# Reading an Arginine-Rich Interface, One Substitution at a Time

How does a small protein grip a surface that is greasy and strongly positive at once? The target here is holo-[acyl-carrier-protein] synthase from a Candidatus Omnitrophota bacterium, an enzyme that attaches the phosphopantetheine arm to acyl carrier protein. Its binding site sets hydrophobic residues (M17, A20, F28, V32, F55, L74) among arginines (R16, R23, R27, R31, R69) and a lysine, K63. A binder has to cover the first group while satisfying the second.

Target sequence: MSTPFQLGIDICNVRRMAQAIERGGARFLDRVFTKAEQTYCSGKRNQYEHYAARFAAKEALIKAKKGGRGRYTLRDIEIVRNSKGAPSLHIDHSARNKLGISATAIFELTMTHEREFAVAAVAMIP

The binder is a 64-residue miniprotein. The stretch from A33 to D44 is mostly loop, and strands 4 and 5 follow it.

Starting binder, the first baseline: DDWEIIDEISEDGDEPDYVVLQRDDGKRIVVPAEDVAPVDDDDDGVVLYTDDDGNTDFFFYRRR

Co-folded model of the target and the binder:
């Protein structure tokens, strides 16, 4: 019996994210990011790189789950920092139901960003 | 991207529930009004679009 990993990757252009935030304002931010995510990213000097990385991470998770559209929003997929200060995924029970993800699924997240692009990869063990 | 708002759809006639956008090549998408930002009449803006597979992207639009 193999244990299939489900993989997703996404890339987000930092300048495009900055434009989206500038033009969409709080309405755009509140649709995509949790308040905790906004607090963290807006406190960074390179805030748009951090926002872009989180957008890429949410999309990478969606690609890894391989399900169709559900009643979730991008806020249901939250990037948090774990006890070691590394980024990780937080998806509570309600959000897992909306996404079609089992209660026991585990995730590994890695992400990187540079001035122009942010990239995220998610491995999911269902 | 060259998206343009071409119509708004209201069930009760007060506020729009959906917005119709069209790309230069004629492709049209319909999105919930809550996925459009800002809602002001004069502004260019950004829209969130979620496809049938659940993938979400954002596009820039102009209002004309």
């Amino acid at each position: 019996m193999s244990t299939p990993f489900q993989l997703g990757i996404d890339i987000c252009n930092v300048r495009r994210m900055a434009q989206a935030i500038e033009r969409g304002g709080a309405r755009f931010l509140d649709r995509v990011f949790t308040k905790a995510e906004q607090t963290y990213c807006s406190g960074k000097r390179n805030q748009y790189e951090h926002y872009a990385a989180r957008f890429a991470a949410k999309e990478a998770l969606i690609k890894a789950k391989k399900g169709g559209r559900g009643r979730y929003t991008l806020r249901d997929i939250e990037i948090v920092r774990n006890s070691k200060g590394a980024p990780s995924l937080h998806i509570d029970h309600s959000a897992r139901n909306k996404l079609g993800i089992s209660a026991t699924a585990i995730f590994e997240l890695t992400m990187t960003h540079e001035r122009e692009f942010a990239v995220a990869a998610v491995a999911m063990i269902p | 991207d060259d998206w343009e708002i071409i119509d708004e759809i209201s069930e009760d006639g007060d506020e729009p529930d959906y917005v119709v956008l069209q790309r230069d090549d004629g492709k049209r998408i319909v999105v919930p009004a809550e996925d459009v930002a800002p809602v002001d009449d004069d502004d260019d803006g950004v829209v969130l679009y979620t496809d049938d597979d659940g993938n979400t992207d954002f596009f820039f639009y102009r209002r004309r």

Every structure and every outcome below comes from computation; nothing here has been measured in a laboratory. Each mutant is compared with the current baseline, and its substitutions carry forward only if it replaces that baseline.

## 1. L48V

For the L48V mutant, on strand 4 of the binder, which way does binding to the target move?

Prediction: binding deteriorates, and the baseline stays. L48 lies against the target's F28, R31 and V32; V48 still reaches F28 and R31 but loses V32. Elsewhere, binder residues T50 and D52 lose their contacts with R69, and T56 loses its backbone H-bond to E59. Valine is shorter than leucine, so it probably fills this greasy spot less well.

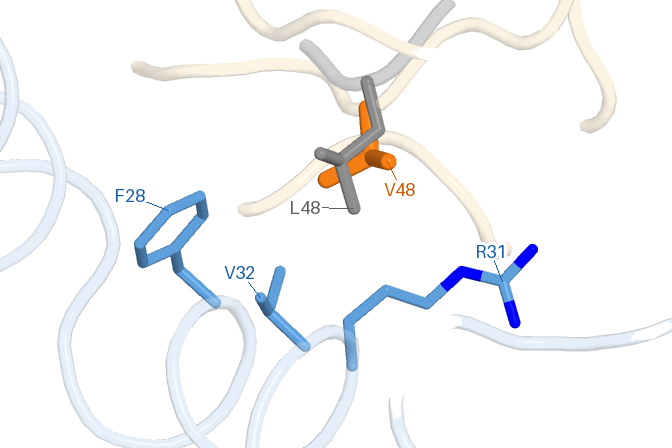
Close-up of L48V with target residues F28, R31 and V32; the old side chain is gray, the new one orange and the target's residues blue. In every panel, a dashed line is a polar contact in that particular model; the discussion ignores those that don't recur across predictions.

## 2. D52E

If you try D52E in the loop between strands 4 and 5, what outcome for binding do you anticipate?

Prediction: essentially no change, so the baseline keeps D52. In the baseline, D52 shares a backbone-to-backbone H-bond with the target's R69. E52 loses it and merely sits near G68 and R69. Both side chains are acidic, so the negative charge beside R69 survives, which may be why so little changes.

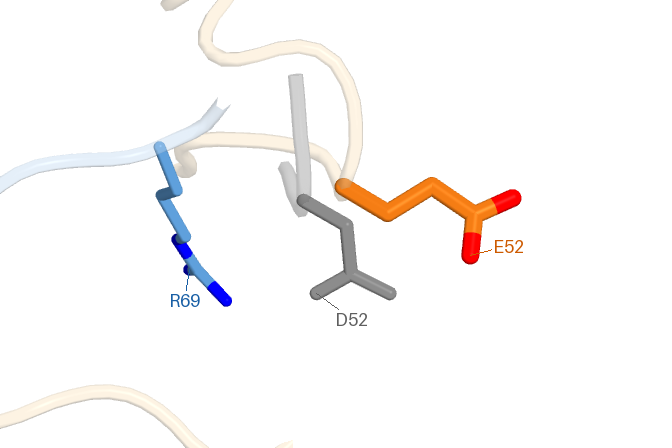
Close-up of D52E with target residue R69.

## 3. A37M

Does the A37M mutant, changed in the binder's long loop, still hold the target as well as before?

Prediction: no, it holds on less well, and A37 remains in the baseline. A37 touches the target's G24, R27 and F28. M37 gives up G24 and gains R31, while V39 moves from R27 to R23 and N55 gains K63. In exchange, A33 loses its backbone H-bond to R27 and L48 loses F28. The longer side chain seems to win its new contact at its neighbors' expense.

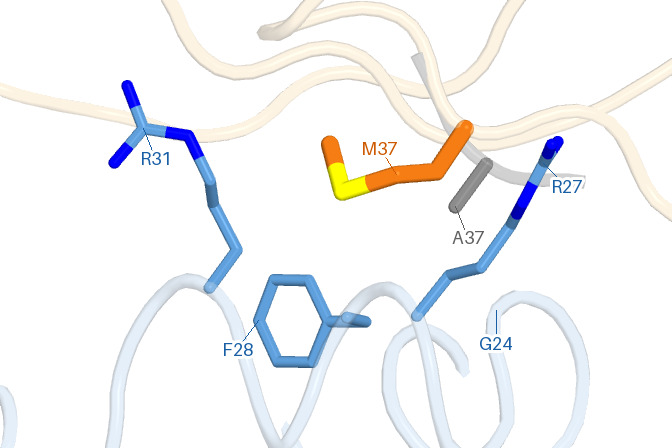
Close-up of A37M with target residues G24, R27, F28 and R31.

## 4. A37I

Does the A37I mutant hold on to the target more tightly?

Prediction: seemingly not; its grip loosens, and the baseline is unchanged. I37 keeps R27 and F28 but loses G24. The neighbors show a mixed picture: E34 gains a backbone H-bond to R31 but no longer packs against it, V39 gains R23, and D44 forms a salt bridge with R23. Meanwhile A33 and V36 both lose backbone H-bonds to R27. These contacts don't clearly account for the decline.

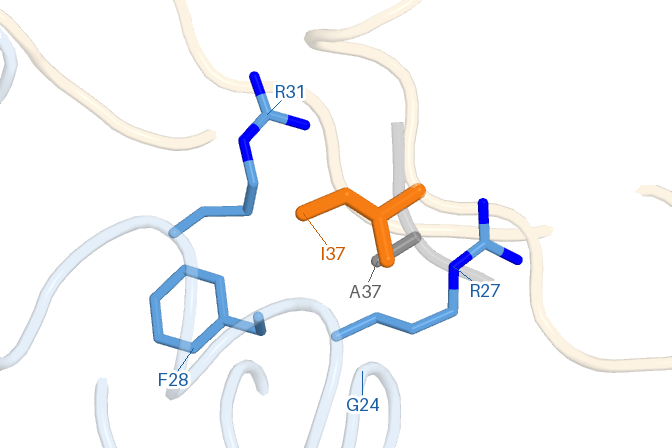
Close-up of A37I with target residues G24, R27, F28 and R31.

## 5. P38N

For the P38N mutant, one position along the same loop, which way does binding move?

Prediction: binding improves, and P38N joins the baseline. The side chain itself does little: P38 only grazes the target's R23 and G24, and N38 only grazes those two plus R27. The clearer change is next door, where V39 gains a backbone-to-backbone H-bond with R23 while giving up its packing on R27. A33 also loses its backbone H-bond to R27. Proline is rigid, so replacing it may let the loop settle better against the target.

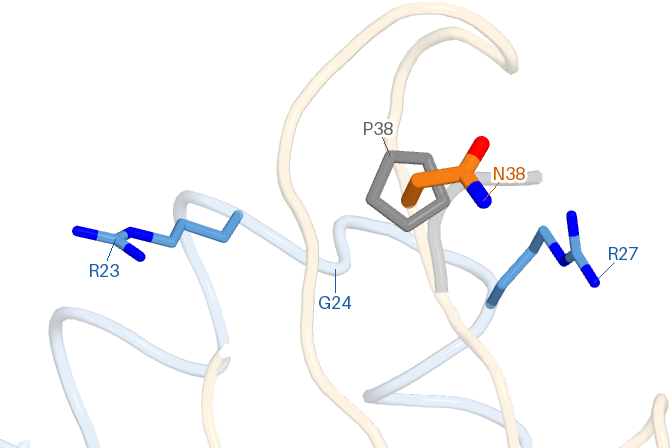
Close-up of P38N with target residues R23, G24 and R27.

## 6. V39Q

If you try V39Q in the binder, what do you anticipate for binding?

Prediction: essentially no change, and V39 stays in the baseline. Q39 keeps the backbone-to-backbone H-bond with the target's R23. Its side chain adds an H-bond to the backbone of E22 and packs against G25. On contacts alone this looks like a gain, so they don't explain the flat result.

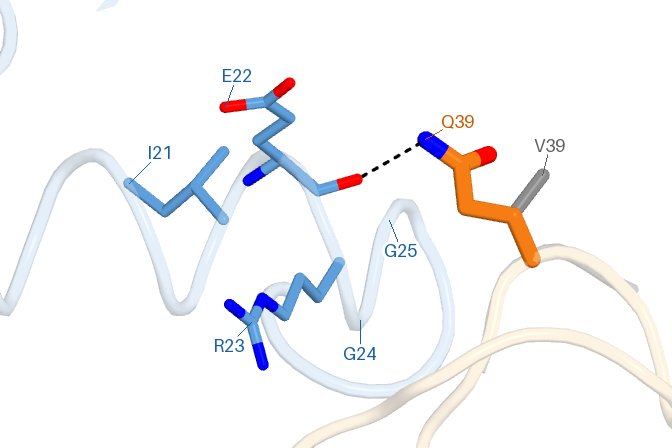
Close-up of V39Q with target residues I21, E22, R23, G24 and G25.

## 7. V39A, D57F and F60Q

Does the mutant combining V39A, D57F and F60Q still hold the target as well as before?

Prediction: no, it holds on far less well, and none of the three is kept. In the baseline, V39 has its backbone H-bond with R23, D57 forms a salt bridge with R16, and F60 covers R16, Q19, A20 and R23. The mutant has no reliable modelled placement, so its new contacts can't be read. Losing the acid opposite R16 and the aromatic ring at 60 may both hurt, but the substitutions can't be separated.

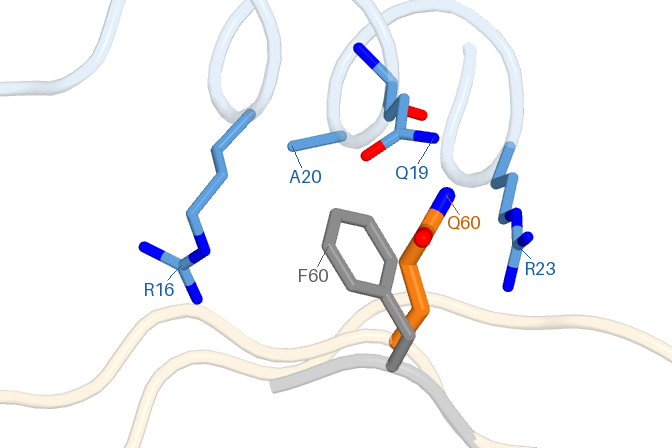
Close-up of F60Q, laid onto the earlier design's pose, with target residues R16, Q19, A20 and R23.

## 8. E8I, A37F and F58M

Does the mutant with E8I on strand 1, A37F in the loop and F58M on strand 5 hold on more tightly?

Prediction: seemingly yes, and all three substitutions join the baseline. Position 8 has no steady target contact before or after. F37 leaves G24 but covers R27, F28 and R31. M58 keeps its backbone H-bond to R16 and its packing on R16, M17 and F55, while giving up A20 and F28. E34 now makes backbone H-bonds to R27 and R31, and D44 forms a salt bridge with R23. An aromatic ring suits a patch of arginines and phenylalanine, but the gain belongs to the trio until a single substitution says more.

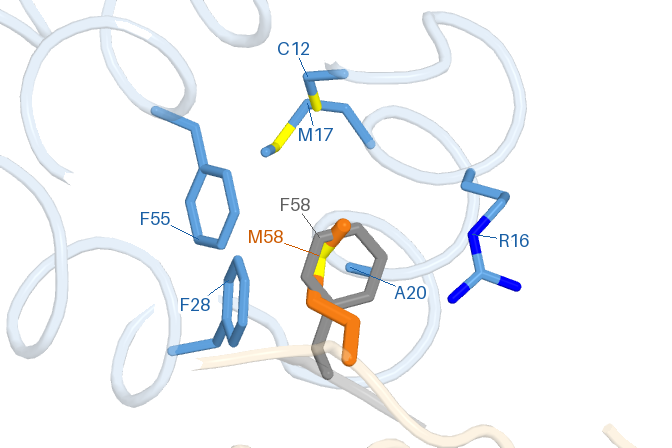
Close-up of F58M with target residues C12, R16, M17, A20, F28 and F55.

## 9. D51T, N55Q and F60H

For the mutant carrying D51T, N55Q and F60H, which way does binding move?

Prediction: binding deteriorates, and the baseline keeps D51, N55 and F60. T51 stays near R69 and Q55 still packs on K63, much as before. H60 changes more: it gains an H-bond to R23 but no longer covers R16, Q19 or A20. Nearby, G45 loses its backbone H-bond to R23, L48 loses V32, and M58 trades R16 for F28. The smaller, more polar ring at 60 is a plausible cause, though not an isolated one.

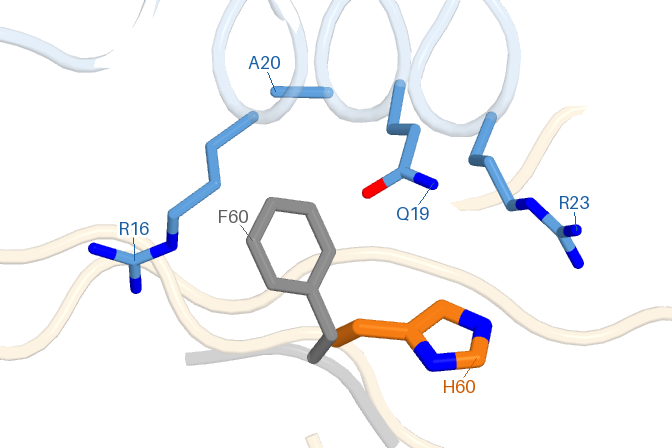
Close-up of F60H with target residues R16, Q19, A20 and R23.

## 10. F37M

If you try F37M alone, what outcome for binding do you anticipate?

Prediction: a decline, so F37 stays. M37 holds R27 and F28 but loses R31, and E34 loses its backbone H-bond to R27. M58 gains F28, which evidently doesn't compensate. Here position 37 is tested by itself, and the aromatic ring is preferred, perhaps because its flat face suits the arginines better than a flexible chain.

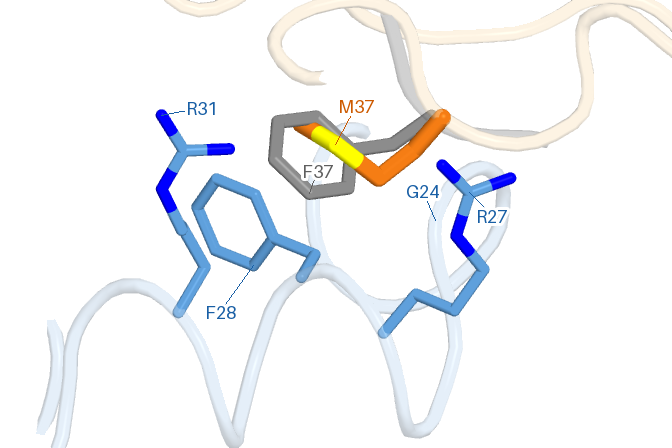
Close-up of F37M with target residues G24, R27, F28 and R31.

## 11. M58Y

Does the M58Y mutant still hold the target as well as before?

Prediction: no, it holds on less well, and M58 stays in the baseline. Y58 keeps every contact M58 had, adds A20, and makes an H-bond to the backbone of M17. The losses fall on its neighbors: G45 and Y61 lose backbone H-bonds to R23, and N55 loses K63. The bulkier ring may disturb the surrounding fit.

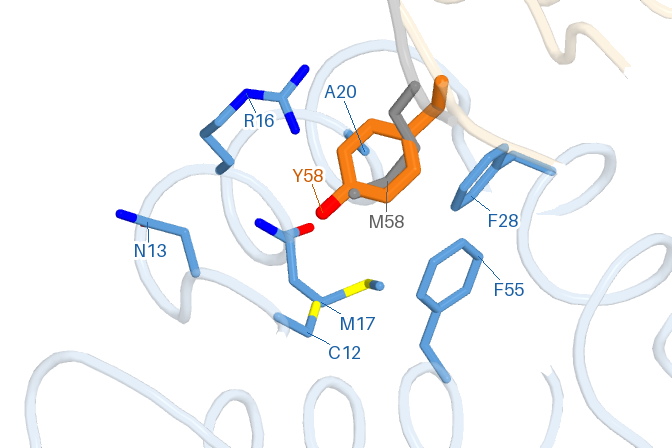
Close-up of M58Y with target residues C12, N13, R16, M17, A20, F28 and F55.

## 12. V36Q, D51S and Y61M

Does the mutant combining V36Q, D51S and Y61M hold on more tightly?

Prediction: seemingly not; its grip loosens greatly, and the baseline is unchanged. V36 and Y61 give backbone H-bonds to R27 and R23, while D51 lies near R69. The model finds no dependable position for this mutant, so the contacts can't show which substitution does the harm.

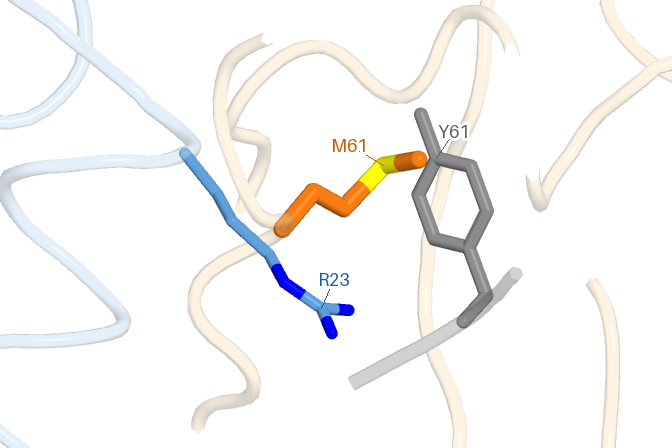
Close-up of Y61M, laid onto the earlier design's pose, with target residue R23.

## 13. D35L, F37V and F60S

For the mutant with D35L, F37V and F60S, which way does binding move?

Prediction: binding deteriorates sharply, and all three are dropped. D35 forms a salt bridge with R31, F37 covers R27, F28 and R31, and F60 covers R16, Q19, A20 and R23. The mutant's own pose is too uncertain to interpret. It removes one acid and two aromatic rings from an arginine-rich surface, a likely but undivided cause.

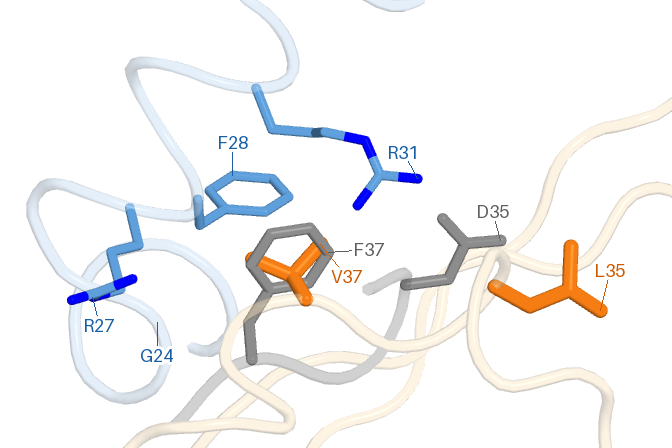
Close-up of F37V and D35L with target residues G24, R27, F28 and R31.

## 14. E34K, T50V and Y61H

If you try E34K, T50V and Y61H together, what do you anticipate for binding?

Prediction: a large decline, and the baseline stays. V50 keeps T50's contacts with R69, and T56 even gains F55 and an H-bond to E59. But K34 places a positive charge close to R31, where E34 had made backbone H-bonds to R27 and R31, and H61 loses the backbone H-bond to R23. Repulsion between like charges probably contributes, though E34K is never tested alone.

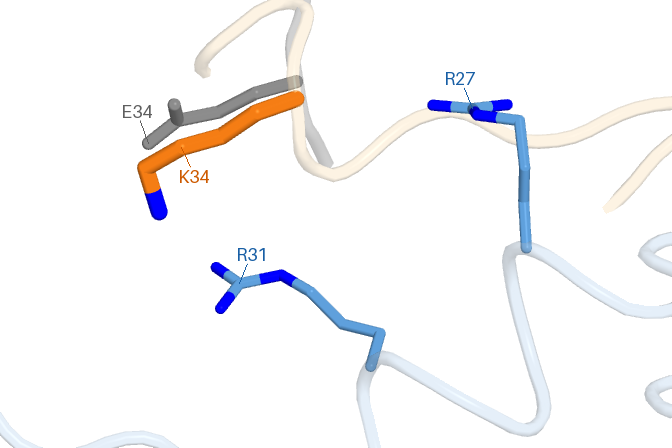
Close-up of E34K with target residues R27 and R31.

## 15. V36Y, D57W and F60Y

Does the mutant with V36Y, D57W and F60Y still hold the target as well as before?

Prediction: no, it holds on far less well, and nothing is carried forward. The baseline has V36's backbone H-bond to R27, D57's salt bridge with R16, and F60's broad packing. No trustworthy pose emerges for the mutant. Tryptophan can't replace the negative charge facing R16, which may matter, but the three effects remain entangled.

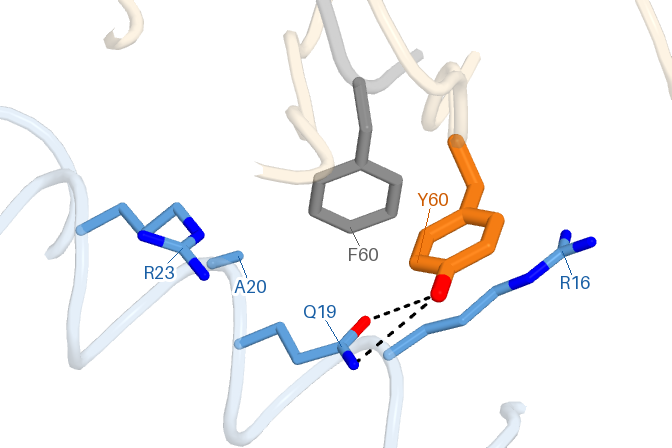
Close-up of F60Y with target residues R16, Q19, A20 and R23.

## 16. V46I

Does the V46I mutant, on strand 4, hold on more tightly?

Prediction: seemingly not; its grip loosens, and V46 stays. I46 keeps A20 and F28 and adds R23. However, D44 loses its salt bridge with R23 and L48 loses V32. The slightly larger side chain may crowd a spot that valine already fills.

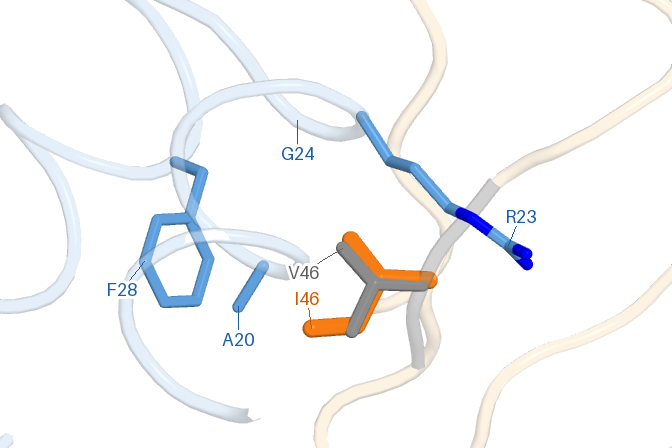
Close-up of V46I with target residues A20, R23, G24 and F28.

## 17. L48F

For the L48F mutant, which way does binding move?

Prediction: binding deteriorates, and L48 stays in the baseline. F48 keeps F28 and V32 and gains R31. Around it, T56 loses L74, and M58 loses R16 and M17 while gaining F28. The larger ring probably displaces its neighbors.

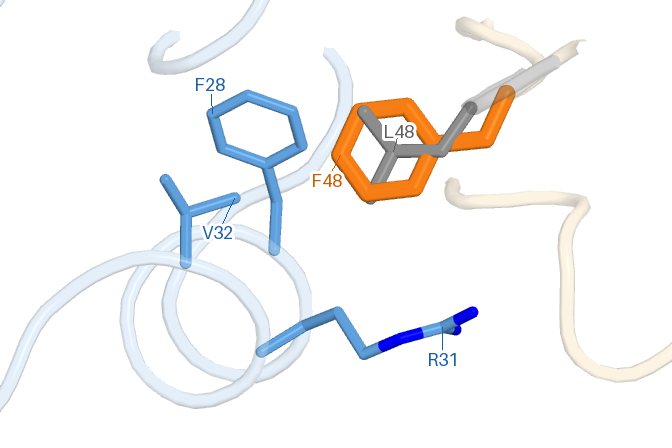
Close-up of L48F with target residues F28, R31 and V32.

## 18. D1Y, F37H and M58H

If you try D1Y, F37H and M58H together, what outcome do you anticipate?

Prediction: a large decline, so the baseline stands. D1 only skims R16, but F37 covers R27, F28 and R31, and M58 packs on R16, M17 and F55. The modelled complex is too unsure to give new contacts. Histidine is more polar than either residue it replaces at 37 and 58, a possible but unisolated reason.

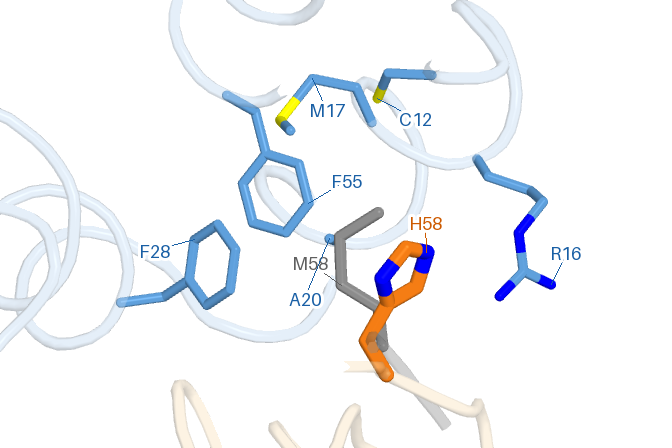
Close-up of M58H, laid onto the earlier design's pose, with target residues C12, R16, M17, A20, F28 and F55.

## What this target wants from a binder

The overall best design is the baseline set by the eighth mutant. It carries E8I, A37F, P38N and F58M, and is predicted to bind far better than the start.

Final binder: DDWEIIDIISEDGDEPDYVVLQRDDGKRIVVPAEDVFNVDDDDDGVVLYTDDDGNTDMFFYRRR

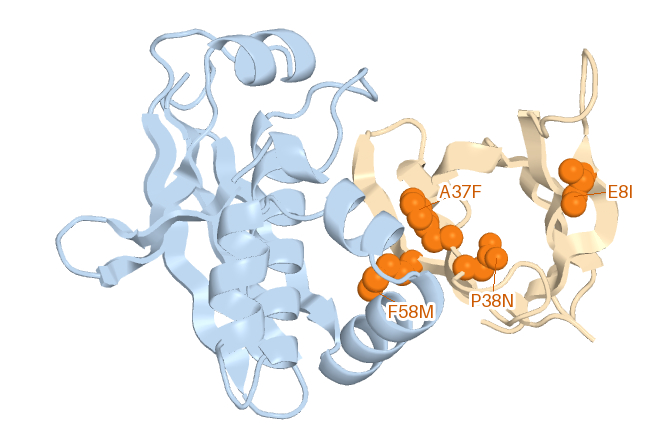
The whole final complex, with the target pale blue, the binder pale orange, and the side chains that differ from the start as orange spheres.

The predictions favor a hydrophobic core of well-fitted sizes. At 48, leucine is preferred to both valine and phenylalanine; at 46, valine is preferred to isoleucine. Position 37 favors phenylalanine over methionine, while methionine and isoleucine were each predicted to be worse than the original alanine. At 58, methionine is favored over tyrosine, but its advantage over phenylalanine was never isolated. F60 covers R16, Q19, A20 and R23, and every mutant that replaced it declined, always alongside other changes.

Around that core, the predictions favor acids facing the arginines: D35 toward R31, D44 toward R23 and D57 toward R16. Mutants losing D35 or D57 fell far, though never through that change alone. Position 52 tolerates either acid. In the loop, asparagine is favored over proline at 38, and position 39 accepts valine or glutamine.

What to avoid, on these predictions, is added positive charge near R31, loss of the acids that pair with arginines, and extra bulk at 46, 48 or 58 that gains one contact while costing its neighbors theirs.